User: How does this 92-residue minibinder sit on its target, a bacterial glutaredoxin?

Starting design: SPDVDMFRRFFKPTLKRLKKLAKKIRKTKSGKEKARLKRKLERKMRNFKIELAQYSGDVGPPPGMTEEEFKRAFDALDREIDKEFKKLAKTV

Target: MLFMKGTPDMPRCGFSAQTVACLRDAGAEFGAMDILPDPRIRQTLSAHSGWPTIPQLFIDGQLVGGCDIVTELHESGQLRELVKAAA

Structure prediction before any mutation:
């Protein structure tokens, strides 16, 4: 599950767009939620996860990270393994 | 501000990861690979600063804080991050 600004087909922030690109390139099938329509979504999400910024990627209910961490995992090939194991 | 404090707590582990990258740069013997890793470090620092700017715009002043007080608090954090990033950049 990806919490992002905008939607996967119309991202509203470069960090959200890059995270979507990494997930698609890794062959992930993922659900997404746009946090922009309701400011309480980011507020509640960040209080739960301890992660202040958007995007936030969760796999099997566990926070993986935001754009920087997902990009790093993708560049190392680990993102492909994580999404394959969760499928 | 709770939002400034939250981002400051987020900065600490981010700085740890960047320090690990800087250590990798110092251990890298290939000039070409060292230059690539330095550009990566610079990009990550730049992107973190952009994240701070977006975060301050996304949240906004809490009740009882003026826009000017809120801006000053985030500007102070921004300067703190700059200071740490300049220190780290000098190590590579």
């Amino acid at each position: 599950m990806l919490f992002m600004k905008g939607t996967p087909d119309m991202p509203r922030c470069g960090f959200s767009a890059q995270t979507v690109a990494c997930l698609r390139d890794a062959g992930a099938e993922f659900g997404a939620m746009d946090i922009l329509p309701d400011p309480r979504i980011r507020q509640t999400l960040s209080a739960h996860s301890g992660w202040p910024t958007i995007p936030q990627l969760f796999i099997d209910g566990q926070l993986v990270g935001g754009c920087d961490i997902v990009t790093e995992l993708h560049e190392s090939g680990q993102l492909r393994e994580l999404v394959k194991a969760a499928a | 501000s709770p939002d400034v404090d939250m981002f400051r707590r987020f900065f600490k582990p981010t700085l740890k990861r960047l320090k690990k990258l800087a250590k990798k740069i110092r251990k890298t013997k290939s000039g070409k690979e060292k230059a690539r890793l330095k550009r990566k470090l610079e990009r990550k620092m730049r992107n973190f600063k952009i994240e701070l700017a977006q975060y301050s715009g996304d949240v906004g002043p809490p009740p009882g804080m003026t826009e000017e007080e809120f801006k000053r608090a985030f500007d102070a954090l921004d300067r703190e991050i700059d200071k740490e990033f300049k220190k780290l950049a000098k190590t590579v």

Reply: The structures and binding effects here are all computed predictions, not measurements. The binder uses two helices. On helix 1, Met6, Phe7 and Phe10 gather around target Pro52, and Arg17 lies against target Ile69. On helix 2, Asn47, Ile50, Glu51 and Gln54 surround target Phe15, Glu51 hydrogen-bonds to target Thr53, and Tyr55 covers target Pro52 and Thr53. Salt bridges join binder Lys40, Arg43 and Lys44 to the target's acidic patch of Asp68, Glu72 and Glu75, and binder Asp58 to target Lys5.

User: Binder Met6 touches target Ser46, Gly50 and Pro52, and Asp58 pairs with target Lys5. How does M6Q/D58P affect the bound state?

Reply: It is predicted to be greatly destabilised. No reliable pose emerges. Proline removes the charge and may distort helix 2, while glutamine makes a greasy contact polar; either could be responsible.

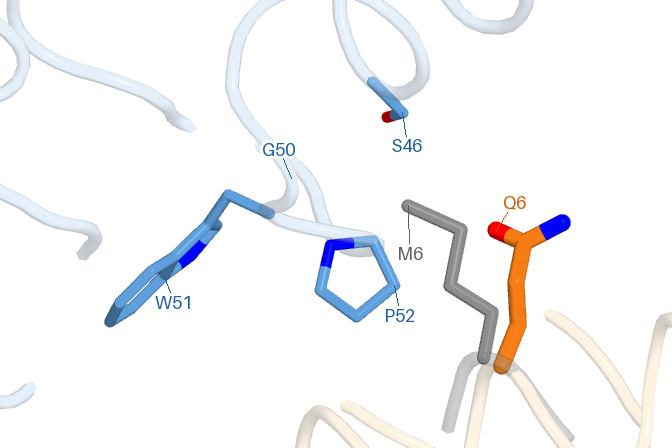
M6Q laid onto the starting pose, with the old side chain gray, the new one orange, and target Ser46, Gly50, Trp51 and Pro52 blue. Throughout, dashed lines are the polar contacts of just the one model drawn; the text follows the consensus of the predictions, so the two can differ.

User: On binder helix 2, Gly31 has no steady contact and Asn47 rests on target Phe15. Does G31S/N47A leave affinity intact?

Reply: No, predicted affinity drops sharply, and the mutant cannot be placed with confidence. Alanine may cover too little of the target's ring, though the change at 31 could also contribute.

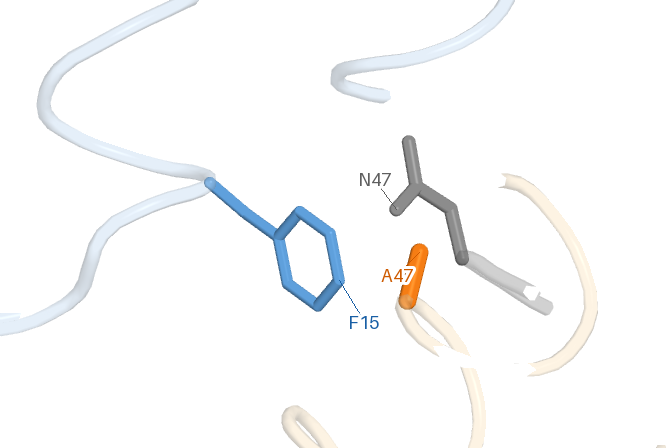
N47A beside target Phe15.

User: Binder Phe10 lies against target Trp51 and Pro52, while Glu42 on helix 2 makes no lasting contact. F10H/E42A: keep or toss?

Reply: Keep; predicted binding improves, and this becomes the working design. Binder His10 touches the same two residues and Ala42 none, so the contacts don't explain the gain. A smaller, more polar ring may suit the site, or alanine may favor the helix.

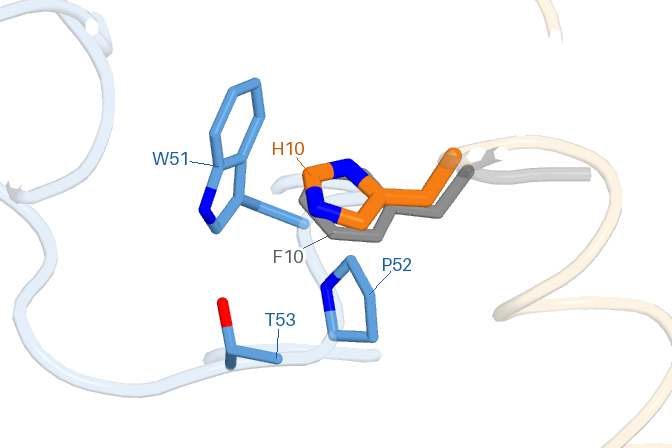
F10H with target Trp51, Pro52 and Thr53.

User: Binder Pro13, in helix 1, has no regular target partner, and Asp58 bridges to target Lys5. Is P13G/D58E predicted to bind more strongly?

Reply: Yes, it appears to, and both changes join the working design. Binder Glu58 keeps the bridge, although Gln54 leaves target Phe15. The longer acid may reach its partner more easily, or removing proline may relax helix 1.

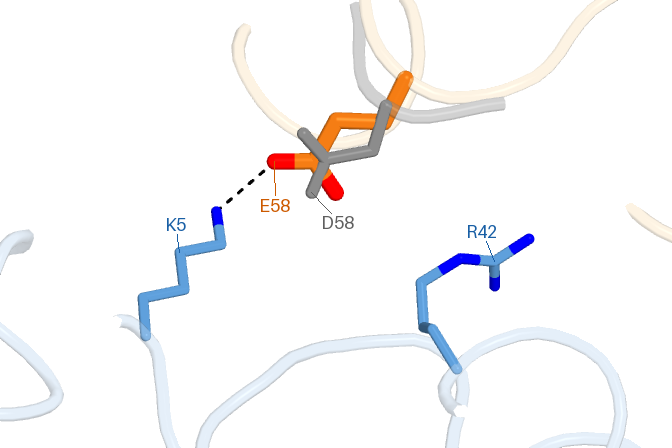
D58E with target Lys5 and Arg42.

User: Binder Glu51 touches and hydrogen-bonds to target Thr53, and Glu58 pairs with target Lys5. What's the effect of E51T/E58R on binding?

Reply: Negative, and strongly so in the prediction, which finds no dependable pose. Arginine probably repels the target's lysine, and threonine may be too short for the hydrogen bond.

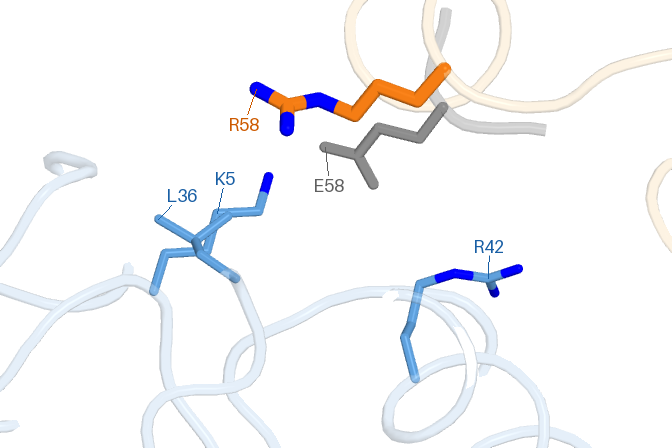
E58R laid onto the working design's pose, near target Lys5, Leu36 and Arg42.

User: Take those same glutamates, facing target Thr53 and Lys5. How does E51A/E58I affect recognition of the target?

Reply: Predicted recognition suffers badly, with no convincing placement. Neither new side chain can form a hydrogen bond or salt bridge, which suggests that losing these polar links is costly even without added repulsion.

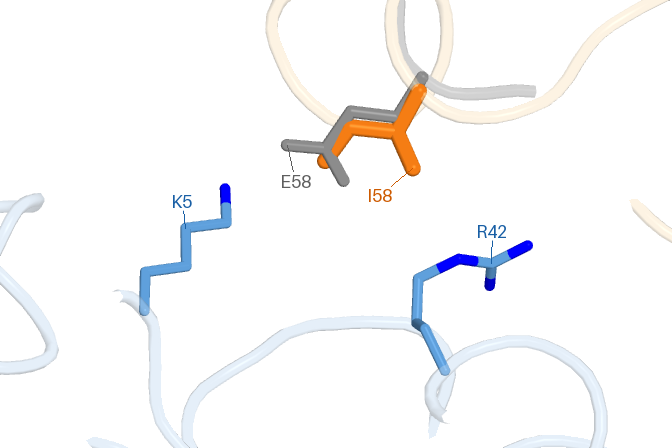
E58I laid onto the working design's pose, near target Lys5 and Arg42.

User: Binder Met6 meets target Ser46, Gly50 and Pro52, and Phe7 now covers target Pro52 and Thr53. What does M6I/F7T do to the bound state?

Reply: The modelled complex is much less stable. Binder Ile6 loses target Ser46, and Thr7 only grazes target Pro52. Target Thr53 also loses its hydrogen bond to binder Glu51 and its contact with binder Tyr55. These shorter, branched side chains probably fill the space poorly, unsettling the neighbouring helix too.

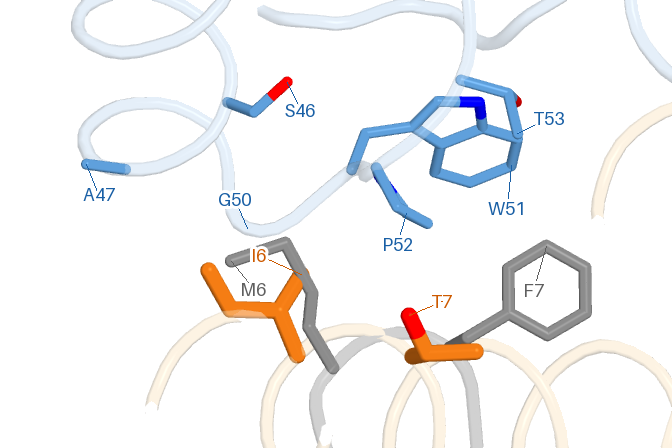
M6I/F7T with target Ser46, Gly50, Trp51, Pro52 and Thr53.

User: With binder Met6 on that same patch and Glu51 hydrogen-bonded to target Thr53, does affinity survive M6F/E51K?

Reply: No, computed affinity falls steeply. Binder Phe6 adds target Trp51, and Lys51 touches target Phe15 and Thr53 without the hydrogen bond. Binder Phe7 and Tyr55 both leave that threonine. The extra packing apparently cannot offset those losses.

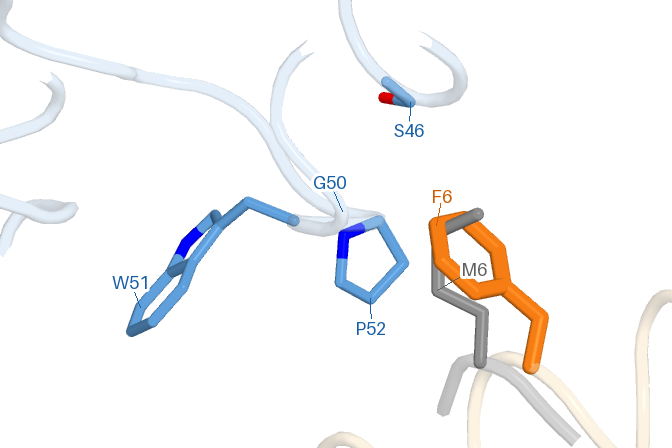
M6F with target Ser46, Gly50, Trp51 and Pro52.

User: H10W/E51Q replaces the histidine on target Trp51 and Pro52 and the glutamate bonded to target Thr53. Keep or toss?

Reply: Toss; predicted binding is far worse. Binder Trp10 keeps both contacts and extends to target Thr53, while Gln51 retains the hydrogen bond and touches target Phe15. Yet binder Phe7 and Tyr55 again lose the threonine. The bulky ring may crowd them out, or the charge at 51 may matter beyond the hydrogen bond.

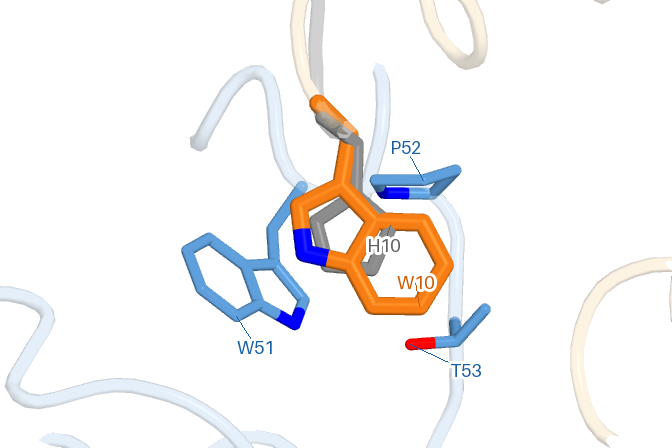
H10W with target Trp51, Pro52 and Thr53.

User: Binder Asn47 sits on target Phe15, and Glu51 on target Thr53. Is N47H/E51M expected to bind more strongly?

Reply: No, it is expected to bind far more weakly. Both new residues touch target Phe15, but methionine cannot supply the hydrogen bond. Binder Tyr55 also loses target Thr53, and Lys44 its bridge to target Asp68, suggesting that helix 2 sits less well.

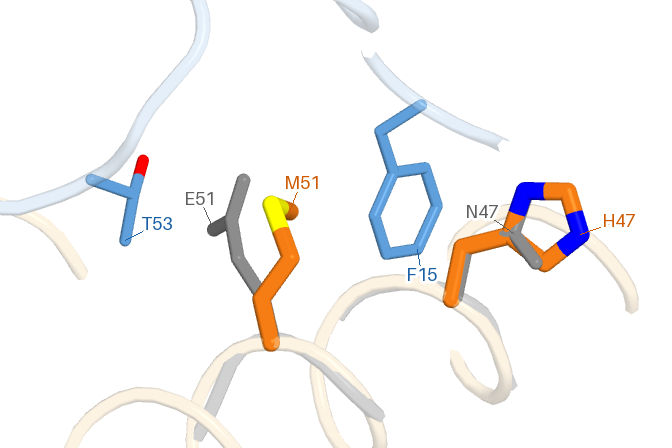
N47H/E51M with target Phe15 and Thr53.

User: Neither Asp3 nor Thr14, on binder helix 1, has a steady target contact. What does D3P/T14F do for binding?

Reply: Positive, by prediction, so the working design takes both. Binder Pro3 makes no lasting contact, and Phe14 only brushes target Asp68. Elsewhere, binder Arg17 gains a salt bridge to target Asp68, and Glu58 gains packing and a bridge with target Arg42, while Met6 loses target Gly50. The benefit may be indirect, through a small adjustment that brings charges together.

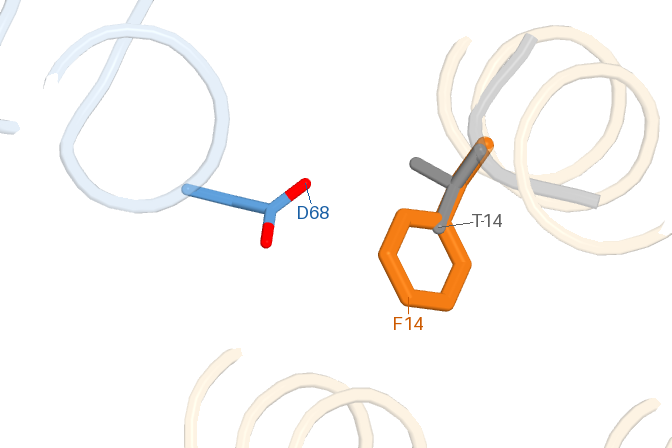
T14F beside target Asp68.

User: Binder Phe7 covers target Pro52 and Thr53, and Phe14 skims target Asp68. How does recognition fare with F7P/F14L?

Reply: It suffers greatly in the model. Binder Leu14 still skims the aspartate, but Pro7 hardly reaches target Pro52. Although binder Met6 gains target Gly50 and Trp51, target Thr53 loses the hydrogen bond from binder Glu51 and the packing from binder Tyr55. Proline is the likelier cause, since it removes an aromatic ring and can bend a helix.

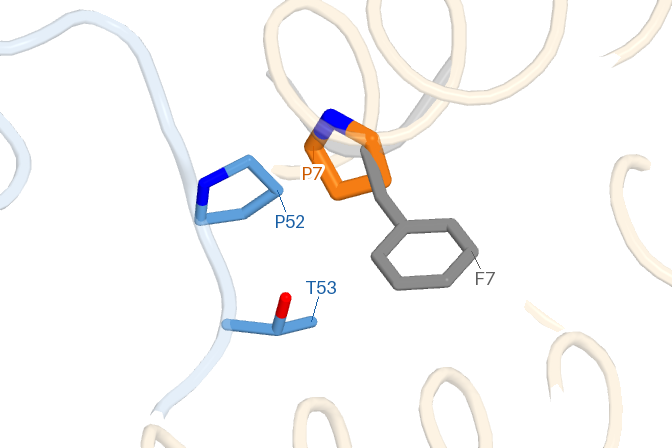
F7P with target Pro52 and Thr53.

User: Binder Arg43 now only just reaches target Glu75, while Glu58 bridges target Lys5 and Arg42. How would you characterise the bound state after R43Q/E58R?

Reply: It is predicted to be heavily destabilised, and the binder sits differently. Its Gln43 has no steady partner, and its Arg58 lies against target Gly50. Repulsion from the two basic target residues plausibly drives the move.

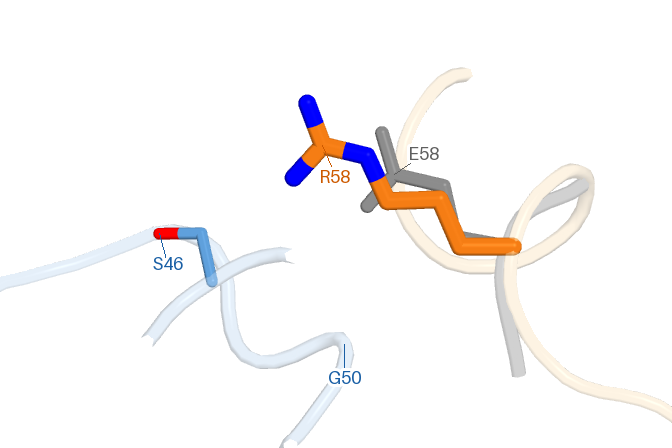
E58R near target Ser46 and Gly50, with the working design laid onto the mutant's pose.

User: Binder Met6 touches target Ser46 and Pro52, and Asn47 touches target Phe15. Does M6H/N47F preserve affinity?

Reply: No, predicted affinity is much lower. Binder His6 keeps both contacts and adds target Gly50, hydrogen-bonding to its backbone, while Phe47 stays on target Phe15. The contacts don't account for this loss.

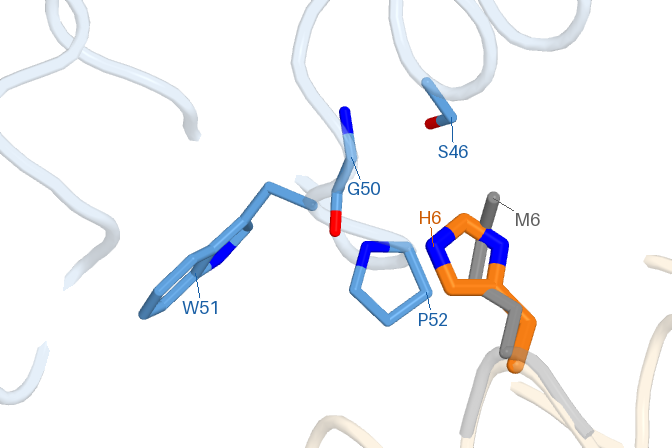
M6H with target Ser46, Gly50, Trp51 and Pro52.

User: Binder Asn47 and Glu51 both now lie on target Phe15, and the glutamate still bonds to target Thr53. N47V/E51P: keep or toss?

Reply: Toss; computed binding worsens severely, leaving no trustworthy pose. Proline removes the hydrogen-bonding side chain, and both new residues are poor helix formers, so this stretch of helix 2 may deform.

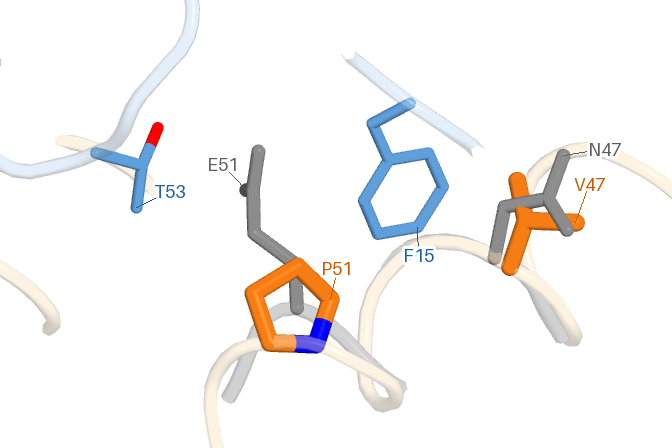
N47V/E51P laid onto the working design's pose, near target Phe15 and Thr53.

User: Binder Lys40 pairs with target Glu72 and Glu75, and Glu58 with target Lys5 and Arg42. Is K40Q/E58Q predicted to bind more tightly?

Reply: No, the prediction is for much weaker binding, with the placement uncertain. Glutamine is polar but neutral, which suggests that charge itself matters at one or both sites.

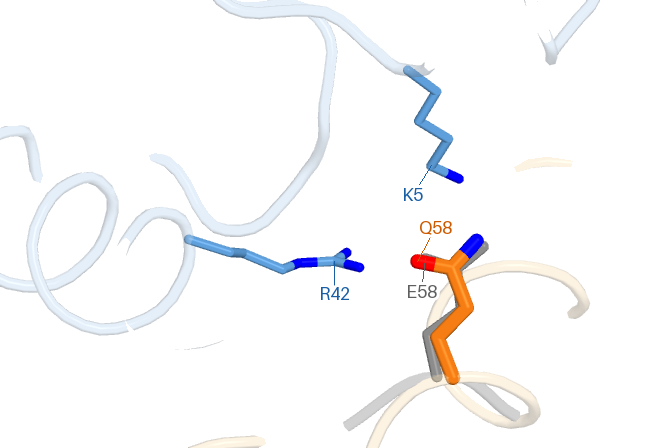
E58Q laid onto the working design's pose, near target Lys5 and Arg42.

User: F14L/E58K replaces the ring grazing target Asp68 and the acid bridging target Lys5 and Arg42. Its effect on binding?

Reply: Negative, by a large predicted margin. No clear pose emerges. Lysine probably repels the two basic target residues, though the change at 14 may share the blame.

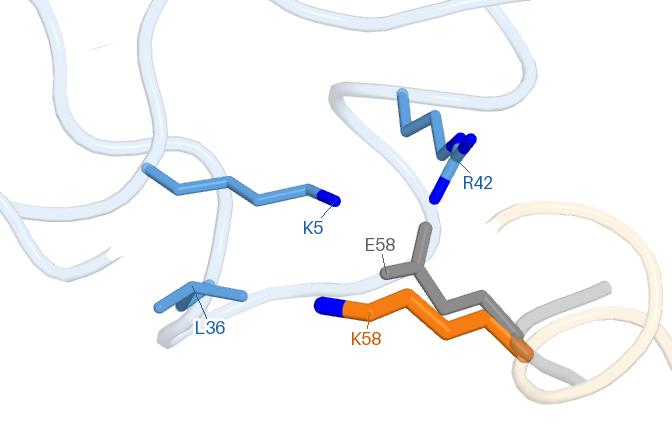
E58K laid onto the working design's pose, near target Lys5, Leu36 and Arg42.

User: Which design comes out best, and what does this target want?

Reply: The best is the working design carrying D3P/F10H/P13G/T14F/E42A/D58E. It is predicted to bind far better than the start, with a confidently modelled interface.

Final design: SPPVDMFRRHFKGFLKRLKKLAKKIRKTKSGKEKARLKRKLARKMRNFKIELAQYSGEVGPPPGMTEEEFKRAFDALDREIDKEFKKLAKTV

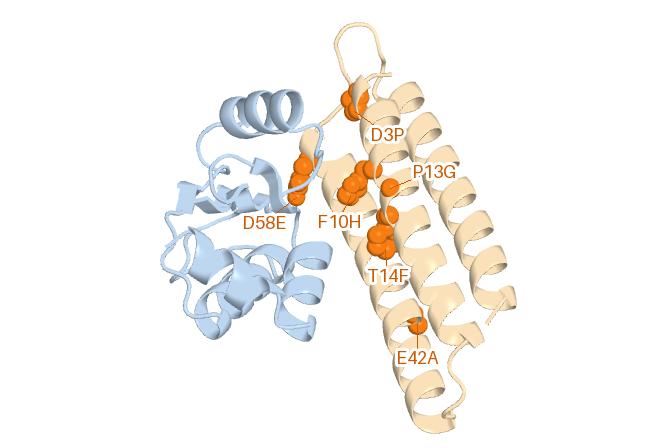
The final complex, with the target pale blue, the binder pale orange, and side chains that differ from the start as orange spheres.

Every mutant carries two changes, so preferences at single positions are inferences. The predictions favor a snug centre flanked by complementary charges. At one side, binder position 58 wants an acid, with glutamate able to reach target Lys5 and Arg42; every mutant with a neutral or basic residue there fares far worse. At the other, binder Arg17, Lys40 and Lys44 supply positive charges for target Asp68, Glu72 and Glu75.

In the centre, the predictions favor binder Glu51 hydrogen-bonded to target Thr53, with the aromatic rings of binder Phe7 and Tyr55 over target Pro52 and Thr53. The binder's flexible Met6 and modestly sized His10 complete the packing around that proline, while its Asn47 and Ile50 cover target Phe15.

They argue against removing the acid at binder position 51 or 58, putting proline at helical contact positions, and shrinking binder Phe7. Larger rings at 6, 10 or 47 also appear only in mutants predicted to bind worse, so an added contact is not enough reason to accept a change, especially if the contacts around target Thr53 are lost.